Our target is a putative helix-turn-helix transcriptional regulator from Sphingobium sp. TKS, possibly just one domain of it.

Here is the target: MATASRKISRRMGRPRNKDVDRRILTAAIELFVRAGWQDFVIEEVARRARVGKASIYLRWSDREALLRDALLAFFTPWPVVPTGSFREELQALVRAVLSELSADIGWSISRVQSDPDIPAGIAQLCRGLIAERVAVVERLVESAKQRGEIPADAPTRLIMETVTGAALGHAGLARYSEPAPHGRDDPDDFARTLVDFLYPAFCRSSG

And here is our starting design, a 66-residue minibinder: MSEEERYEENVQRLLEMAREAARTGDLESLRRAVNEAMKKGEISGRDGFSLLYLARHLRAAYEAER

Backbone model:
């Protein structure tokens, strides 16, 4: 039984506890988003994670190492499962972007990009994380071409940028727009409407 | 005044600052004000970064009209 196994593991030695690491990383990324690099201090992370500072220093040599691992933990490629329907894959991509940006954690890359004090190593890490996301989405577009759902000469980068850019714009602007834009409080409806609007353009041959 | 009402007043104050910053071009003063508000818990990180995004967007539109 999983519960009995965990109980035994906790009593037999130093806890191997992914839950503690996850609490620390979550507290770190949330603090970073709210406070920025200058006020990103280990003591405050420890307090928010409800651990002693020693637990953090046991795992990370300094606050830059901690933030690096927090970013790596939370900024994986968007979880868009290939289904064989490009329209559905694009809708799922839009929903994933909006879901991510609905919480503070989703804005940590924006904090990196806007914070004047950010370490060069963190900035470089984030450029790599963004590039990985771009590559995954470009592969979805290329697979749609291979399936014949859109023309082989469809502009892959432009399609990806248009769809993800519209989702980001919606997440950043819709709350403050007047009149309220379509789909402000309904991400599924926004995703469906956006893709329905754009999809005919993606199917047009450049000729 | 409820906590929700106070929160919305904080958002409206910073929204007005964002619109002014876009008009004048002083986005750095806005960035500092939004960062302080996020740090103090007066607004969320999501709303703070959305306001900064809006200000940059409005600034670009203002410059295009020149």
């Amino acid at each position: 039984m999983a519960t009995a196994s965990r109980k035994i593991s906790r009593r037999m030695g130093r806890p191997r506890n992914k839950d503690v690491d996850r609490r620390i990383l979550t507290a770190a990324i949330e603090l970073f988003v709210r406070a920025g690099w200058q006020d990103f201090v280990i003591e405050e992370v420890a307090r928010r994670a409800r651990v002693g500072k020693a637990s953090i220093y046991l795992r990370w040599s300094d606050r830059e190492a901690l933030l690096r691992d927090a970013l790596l933990a939370f900024f994986t490629p968007w979880p868009v499962v290939p289904t064989g329907s490009f329209r559905e894959e694009l809708q799922a991509l839009v929903r994933a972007v909006l879901s991510e940006l609905s919480a503070d954690i989703g804005w940590s890359i924006s904090r990196v990009q806007s914070d004047p004090d950010i370490p060069a190593g963190i900035a470089q890490l984030c450029r790599g994380l963004i590039a990985e996301r771009v590559a995954v989405v470009e592969r979805l577009v290329e697979s749609a071409k291979q399936r014949g759902e859109i023309p082989a000469d469809a502009p892959t980068r432009l399609i990806m940028e248009t769809v993800t850019g519209a989702a980001l714009g919606h997440a950043g602007l819709a709350r403050y727009s007047e009149p309220a834009p379509h789909g402000r409080d309904d991400p599924d409806d926004f995703a469906r409407t956006l893709v329905d609007f754009l999809y005919p353009a993606f199917c047009r041959s450049s000729g | 005044m409820s906590e929700e009402e106070r929160y919305e007043e904080n958002v409206q104050r910073l929204l007005e600052m964002a619109r002014e910053a876009a008009r004048t071009g002083d986005l750095e003063s806005l960035r500092r004000a939004v960062n302080e508000a996020m740090k103090k818990g007066e607004i969320s990180g999501r709303d703070g970064f959305s306001l900064l995004y809006l200000a940059r967007h409005l600034r670009a539109a203002y410059e295009a009209e020149r």

The site is mostly helical. It includes the target's Val33, Arg34 and Asp39, a stretch from Ser102 to Arg111, and another from Leu168 to Tyr176. The binder meets it mainly with helix 3.

Every structure and binding outcome here comes from a prediction model, and none is measured. Each trial mutates the baseline, our best design so far.

## Trial 1: positions 15 and 46

If p.Leu15Phe + p.Arg46Pro is tested, it should come out far behind the baseline. The binder's Leu15, in helix 1, rests on target Tyr176, while Arg46, in helix 3, lies against target Ser102 and Trp107 and makes a backbone hydrogen bond to Asp104. The variant has no reliable pose. Proline lacks a backbone NH, which may matter, but either mutation could be responsible.

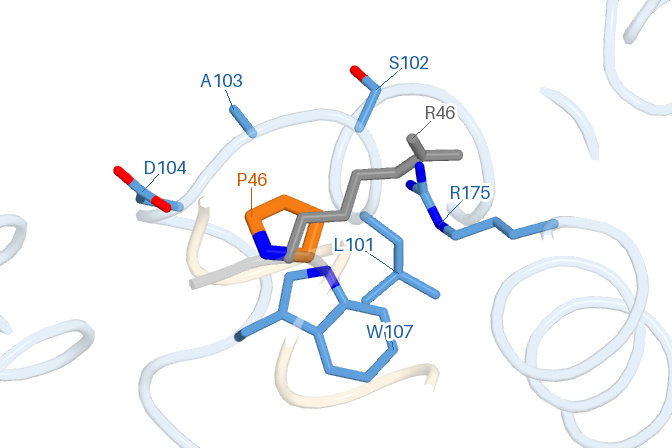
Here is p.Arg46Pro near target Ser102, Asp104 and Trp107, with the old side chain gray, the new one orange and target residues blue. Throughout, dashed lines are the polar contacts of just the one model drawn; some don't hold up in repeat predictions, and the text doesn't count them.

## Trial 2: position 35

In this model, p.Asn35Phe appears to leave the binder better at binding the target. In helix 2, a hydrogen bond to target Arg111 gives way to packing against it. An aromatic face probably suits arginine's long, flat-tipped side chain. We carry this forward.

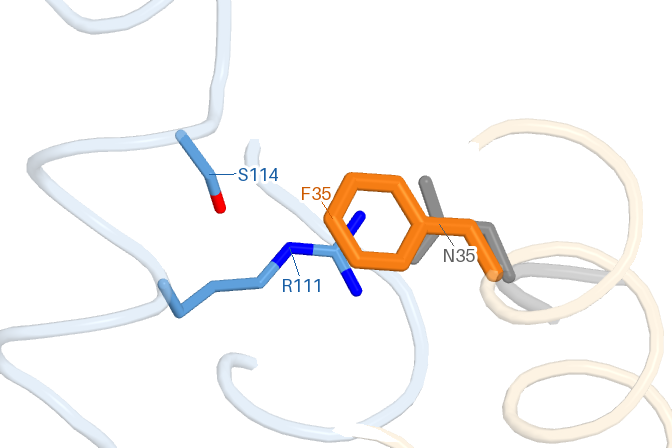
We see p.Asn35Phe with target Arg111 and Ser114.

## Trial 3: positions 31 and 57

For p.Arg31Met + p.His57Tyr, the prediction is favorable. In helix 2, Arg31 only grazes target Ser114 and Pro116, and methionine finds no lasting contact. In helix 3, tyrosine takes over histidine's packing on target Leu173. A larger ring may cover that leucine better, though we cannot divide the credit. Both join the baseline.

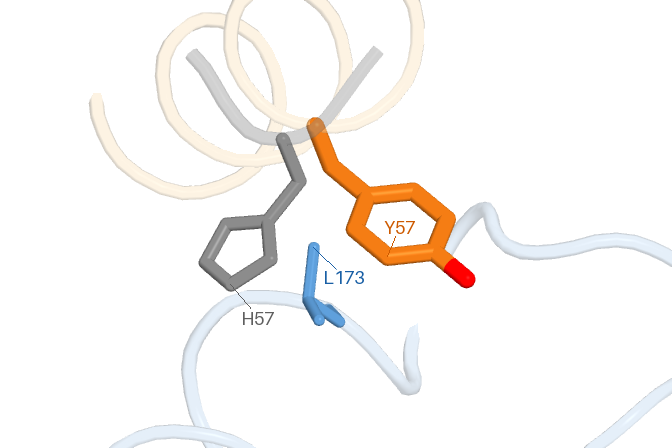
This is p.His57Tyr beside target Leu173.

## Trial 4: position 45

The p.Gly45Pro variant's predicted grip on the target is tighter than before. Glycine's backbone hydrogen bond to target Asp104 is replaced by a ring packed against Val33, Arg34 and Asp104. Here, at the start of helix 3, proline plausibly adds surface while steadying the backbone. We keep it.

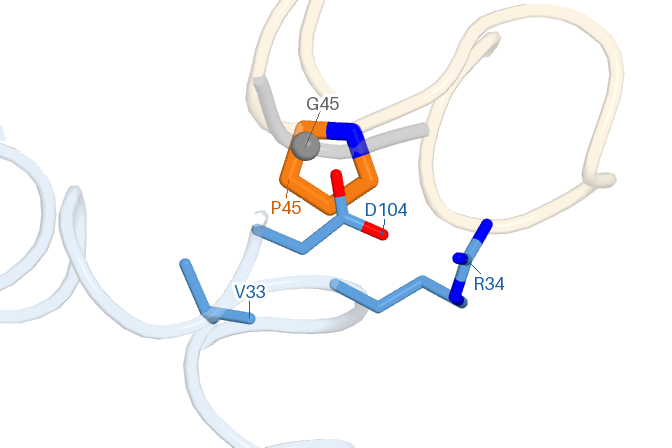
Target Val33, Arg34 and Asp104 are drawn with p.Gly45Pro.

## Trial 5: positions 15 and 51

Scoring p.Leu15Tyr + p.Leu51Phe suggests poorer binding to the target. Leu15 now only brushes target Tyr176, while Leu51, in helix 3, packs against it. Both new rings reach that tyrosine, but the binder's Leu54 loses it, and its Glu8 loses a salt bridge to target Arg175. Perhaps the rings crowd this spot.

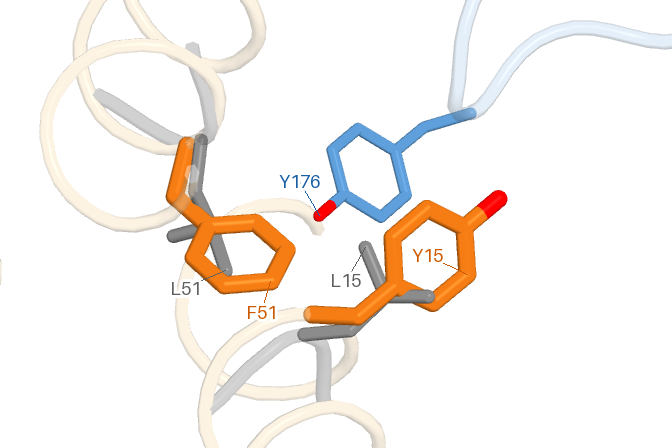
Here are p.Leu15Tyr + p.Leu51Phe and target Tyr176.

## Trial 6: positions 49 and 51

Predicted affinity with p.Phe49Asn + p.Leu51Met falls far below the baseline. Phe49, in helix 3, sits against target Trp107, Ser110 and Arg111. Asparagine loses Ser110 and hydrogen-bonds to the backbone of target Val33, while methionine retains leucine's contact with Tyr176. Losing the ring is a plausible cause, but this pair cannot establish it.

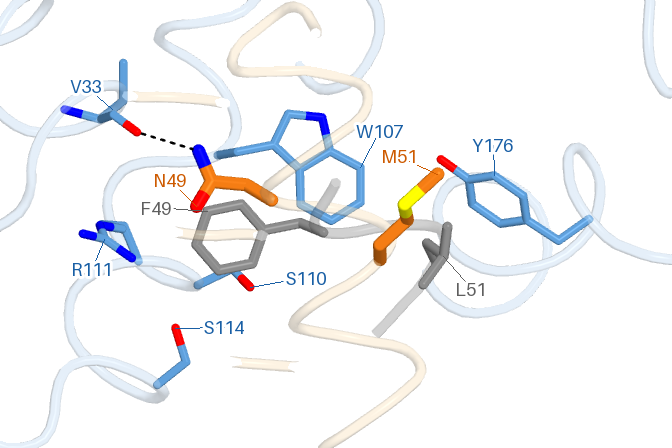
We see p.Phe49Asn + p.Leu51Met with target Val33, Trp107, Arg111 and Tyr176.

## Trial 7: position 54

If p.Leu54Glu is tested, it should land far behind the baseline. Leu54, in helix 3, nestles against target Leu173 and Tyr176, and with glutamate the model cannot place the binder confidently. Burying a charge on this hydrophobic patch is probably too costly.

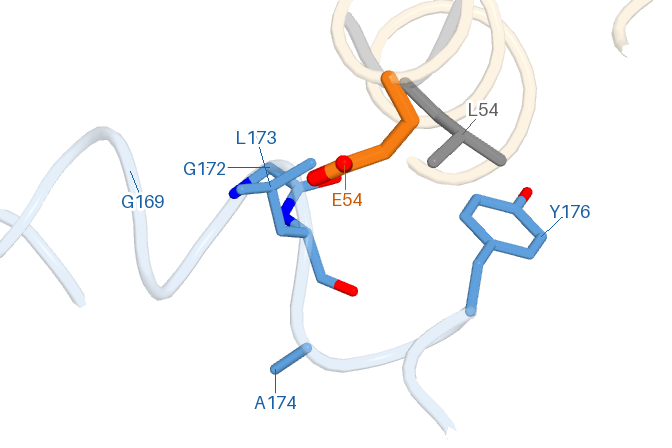
Here p.Leu54Glu is overlaid on the earlier pose, near target Leu173 and Tyr176.

## Trial 8: position 35

In this model, p.Phe35Tyr appears to weaken binding. Phenylalanine packs against target Arg111 and Ser114; tyrosine keeps the first contact and turns the second into a hydrogen bond. That bond may not repay the cost of stripping water from the hydroxyl.

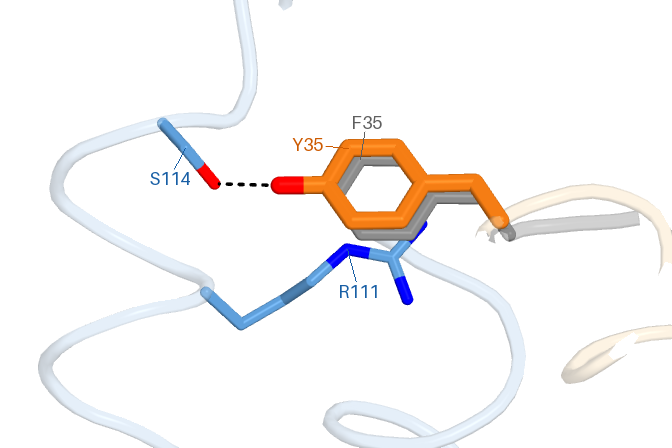
This is p.Phe35Tyr beside target Arg111 and Ser114.

## Trial 9: positions 53 and 62

For p.Tyr53Arg + p.Tyr62His, the prediction is strongly unfavorable. Both sit in helix 3, where Tyr53 covers target Leu168, Gly169, Gly172 and Leu173, and Tyr62 has no lasting target contact. No dependable pose emerges. A charge on that nonpolar surface is the likelier cause, though it is not isolated.

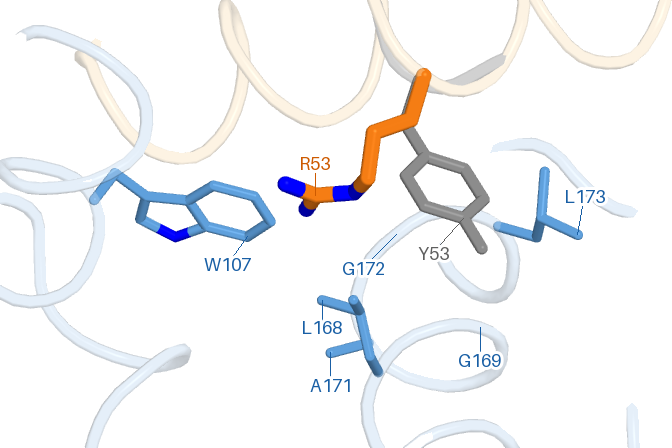
Overlaid on the earlier pose, p.Tyr53Arg appears with target Leu168, Gly169, Gly172 and Leu173.

## Trial 10: position 44

The p.Ser44His variant's modelled grip is much looser than before. This loop serine skims target Asp104, and histidine only skims Arg34 and Arg175. Nearby, the binder's Arg46 loses its packing on target Ser102 and its backbone bond to Asp104, and nears the like-charged Arg175. The bulkier residue may unsettle the start of helix 3.

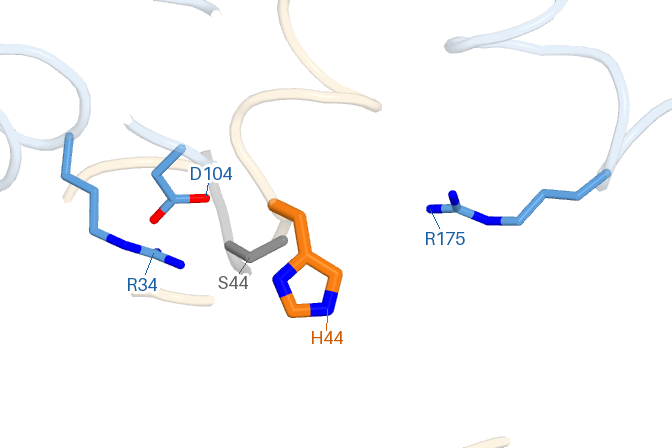
We see p.Ser44His with target Arg34, Asp104 and Arg175.

## Trial 11: position 39

Scoring p.Lys39Gln suggests weaker binding. The binder's lysine, in helix 2, packs against target Ala35 and forms a salt bridge with target Asp39. Glutamine offers only a hydrogen bond to that aspartate, so the charge and reach of lysine probably count.

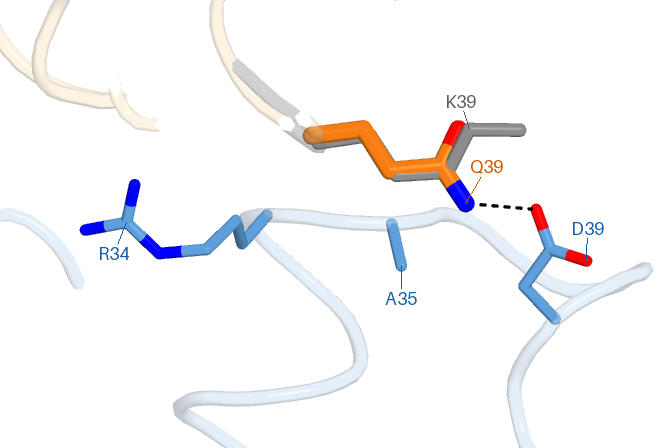
Here is p.Lys39Gln near target Ala35 and Asp39.

## Trial 12: positions 46 and 51

With p.Arg46Ser + p.Leu51Tyr, computed affinity declines sharply from the baseline. Serine keeps the backbone bond to target Asp104 and adds hydrogen bonds to Asp104 and Trp107, but gives up arginine's packing on Ser102 and Trp107. Tyrosine, like leucine, touches target Tyr176. Lost packing at 46 or added bulk at 51 could explain the drop.

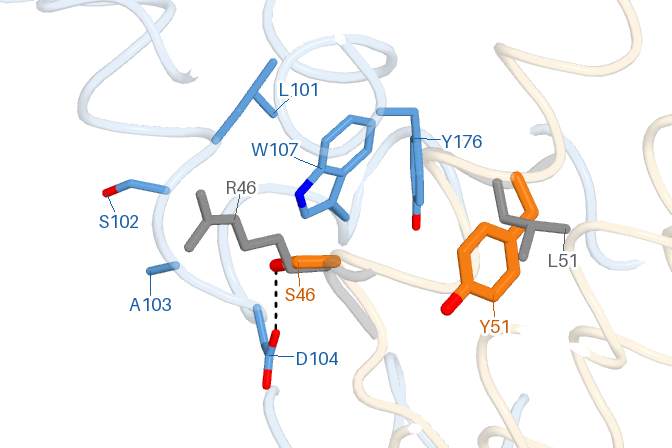
Target Ser102, Asp104, Trp107 and Tyr176 accompany p.Arg46Ser + p.Leu51Tyr.

## Trial 13: position 43

If p.Ile43Asp is tested, it should trail the baseline. The loop isoleucine hardly reaches target Arg34, whereas aspartate makes a backbone hydrogen bond to it. But the binder's Arg46 again loses its packing on target Ser102 and its backbone bond to Asp104, hinting that this loop positions it.

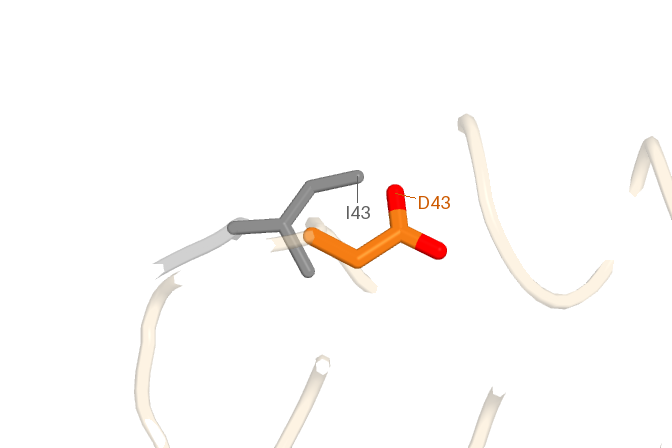
This is p.Ile43Asp, with no target residue close enough to draw.

## Trial 14: position 49

In this model, p.Phe49Asn alone appears to leave the binder far worse at binding. Asparagine again bonds to the backbone of target Val33, touches Trp107 and Arg111, and loses Ser110. This mutation is therefore enough to account for trial 6, and one hydrogen bond seems a poor substitute for a ring.

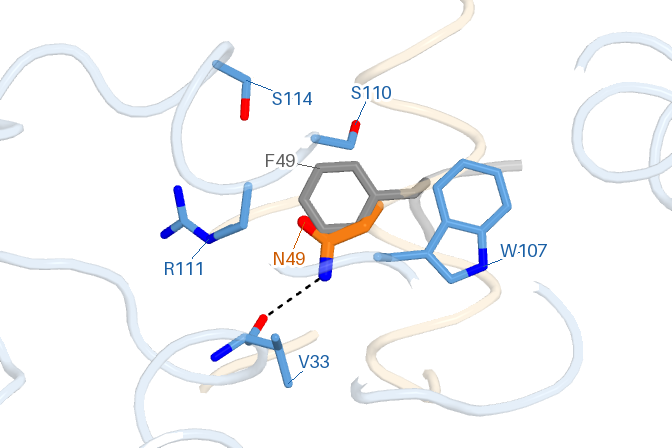
We see p.Phe49Asn with target Val33, Trp107, Ser110 and Arg111.

## Trial 15: positions 49 and 53

For p.Phe49Tyr + p.Tyr53Phe, the prediction is favorable. Tyr49 gives up target Ser110 but packs against Val33, Trp107 and Arg111, and hydrogen-bonds to Arg111 and the Val33 backbone. Phe53 loses target Leu168 but still covers Gly169, Gly172 and Leu173. The hydroxyl may be better placed among polar partners, although neither mutation is tested alone. We adopt both.

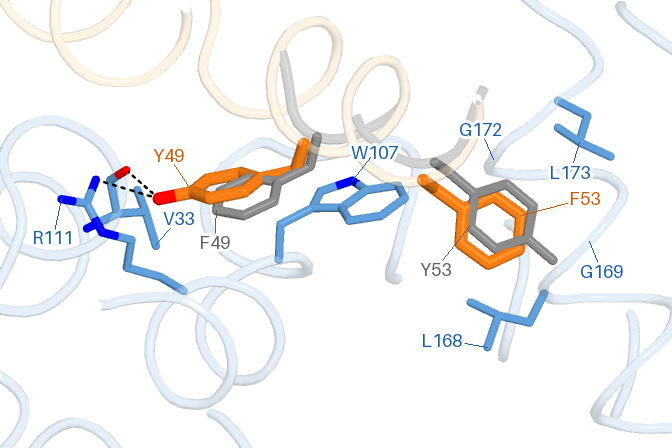
Here are p.Phe49Tyr + p.Tyr53Phe with target Val33, Trp107, Arg111, Gly169, Gly172 and Leu173.

## Trial 16: positions 8 and 35

The p.Glu8Val + p.Phe35Val variant's predicted grip is much looser than before. In helix 1, valine removes the salt bridge between Glu8 and target Arg175. At 35, valine still touches target Arg111, but with a smaller side chain. Either loss could matter.

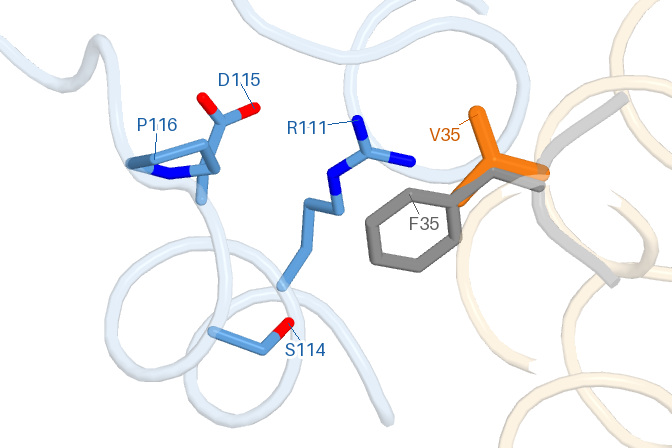
This is p.Phe35Val near target Arg111 and Ser114.

## Trial 17: positions 49 and 51

Scoring p.Tyr49Lys + p.Leu51Phe suggests far poorer binding. Tyr49's ring and hydrogen bonds go, Leu51's contact with target Tyr176 is altered, and the pose becomes uncertain. Lysine may be repelled by target Arg111, but we cannot rule out the phenylalanine.

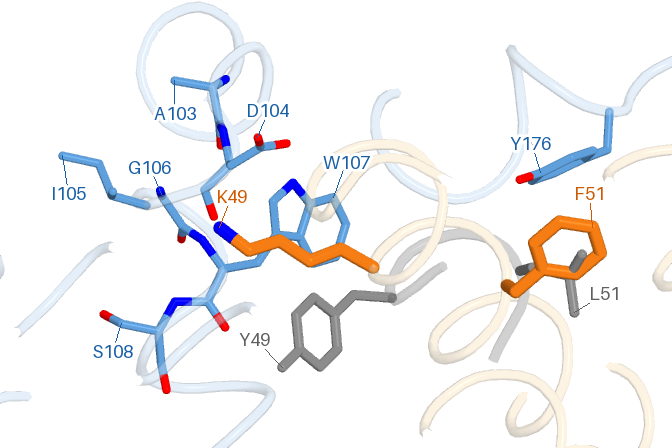
Overlaid on the earlier pose, p.Tyr49Lys + p.Leu51Phe appear with target Asp104, Trp107 and Tyr176.

## What the target wants

Our best design comes from trial 15 and carries p.Arg31Met + p.Asn35Phe + p.Gly45Pro + p.Phe49Tyr + p.Tyr53Phe + p.His57Tyr. It is predicted to bind far better than the start, with a confidently modelled interface.

Here is its sequence: MSEEERYEENVQRLLEMAREAARTGDLESLMRAVFEAMKKGEISPRDGYSLLFLARYLRAAYEAER

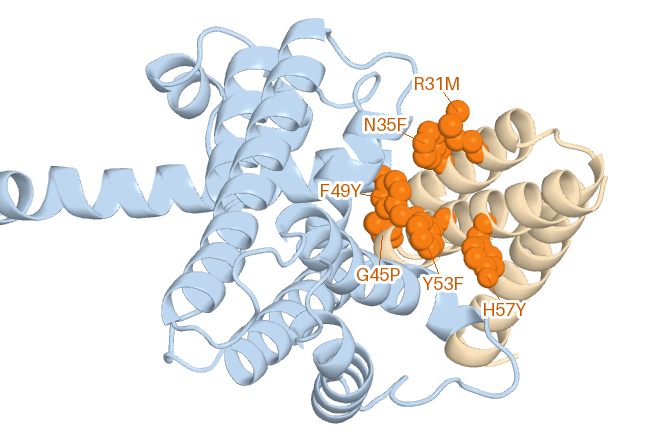
The final complex shows the target in pale blue, the binder in pale orange, and side chains changed from the start as orange spheres.

The predictions favor a helix 3 rich in rings and hydrophobic side chains. That means proline at binder position 45, an aromatic at 49 against target Trp107 and Arg111, and leucine at 54 against target Leu173 and Tyr176. Rings at 53 and 57 also cover Leu173, though their support comes from paired mutations.

In helix 2, they favor phenylalanine at 35 on target Arg111 and lysine at 39 for target Asp39. The binder's Glu8, Arg46 and Leu51 look worth keeping, although none is changed alone.

They disfavor charge at 54, and probably at 49 and 53, as well as histidine at 44 or aspartate at 43 in the loop. Above all, they warn against trading good packing for a hydrogen bond.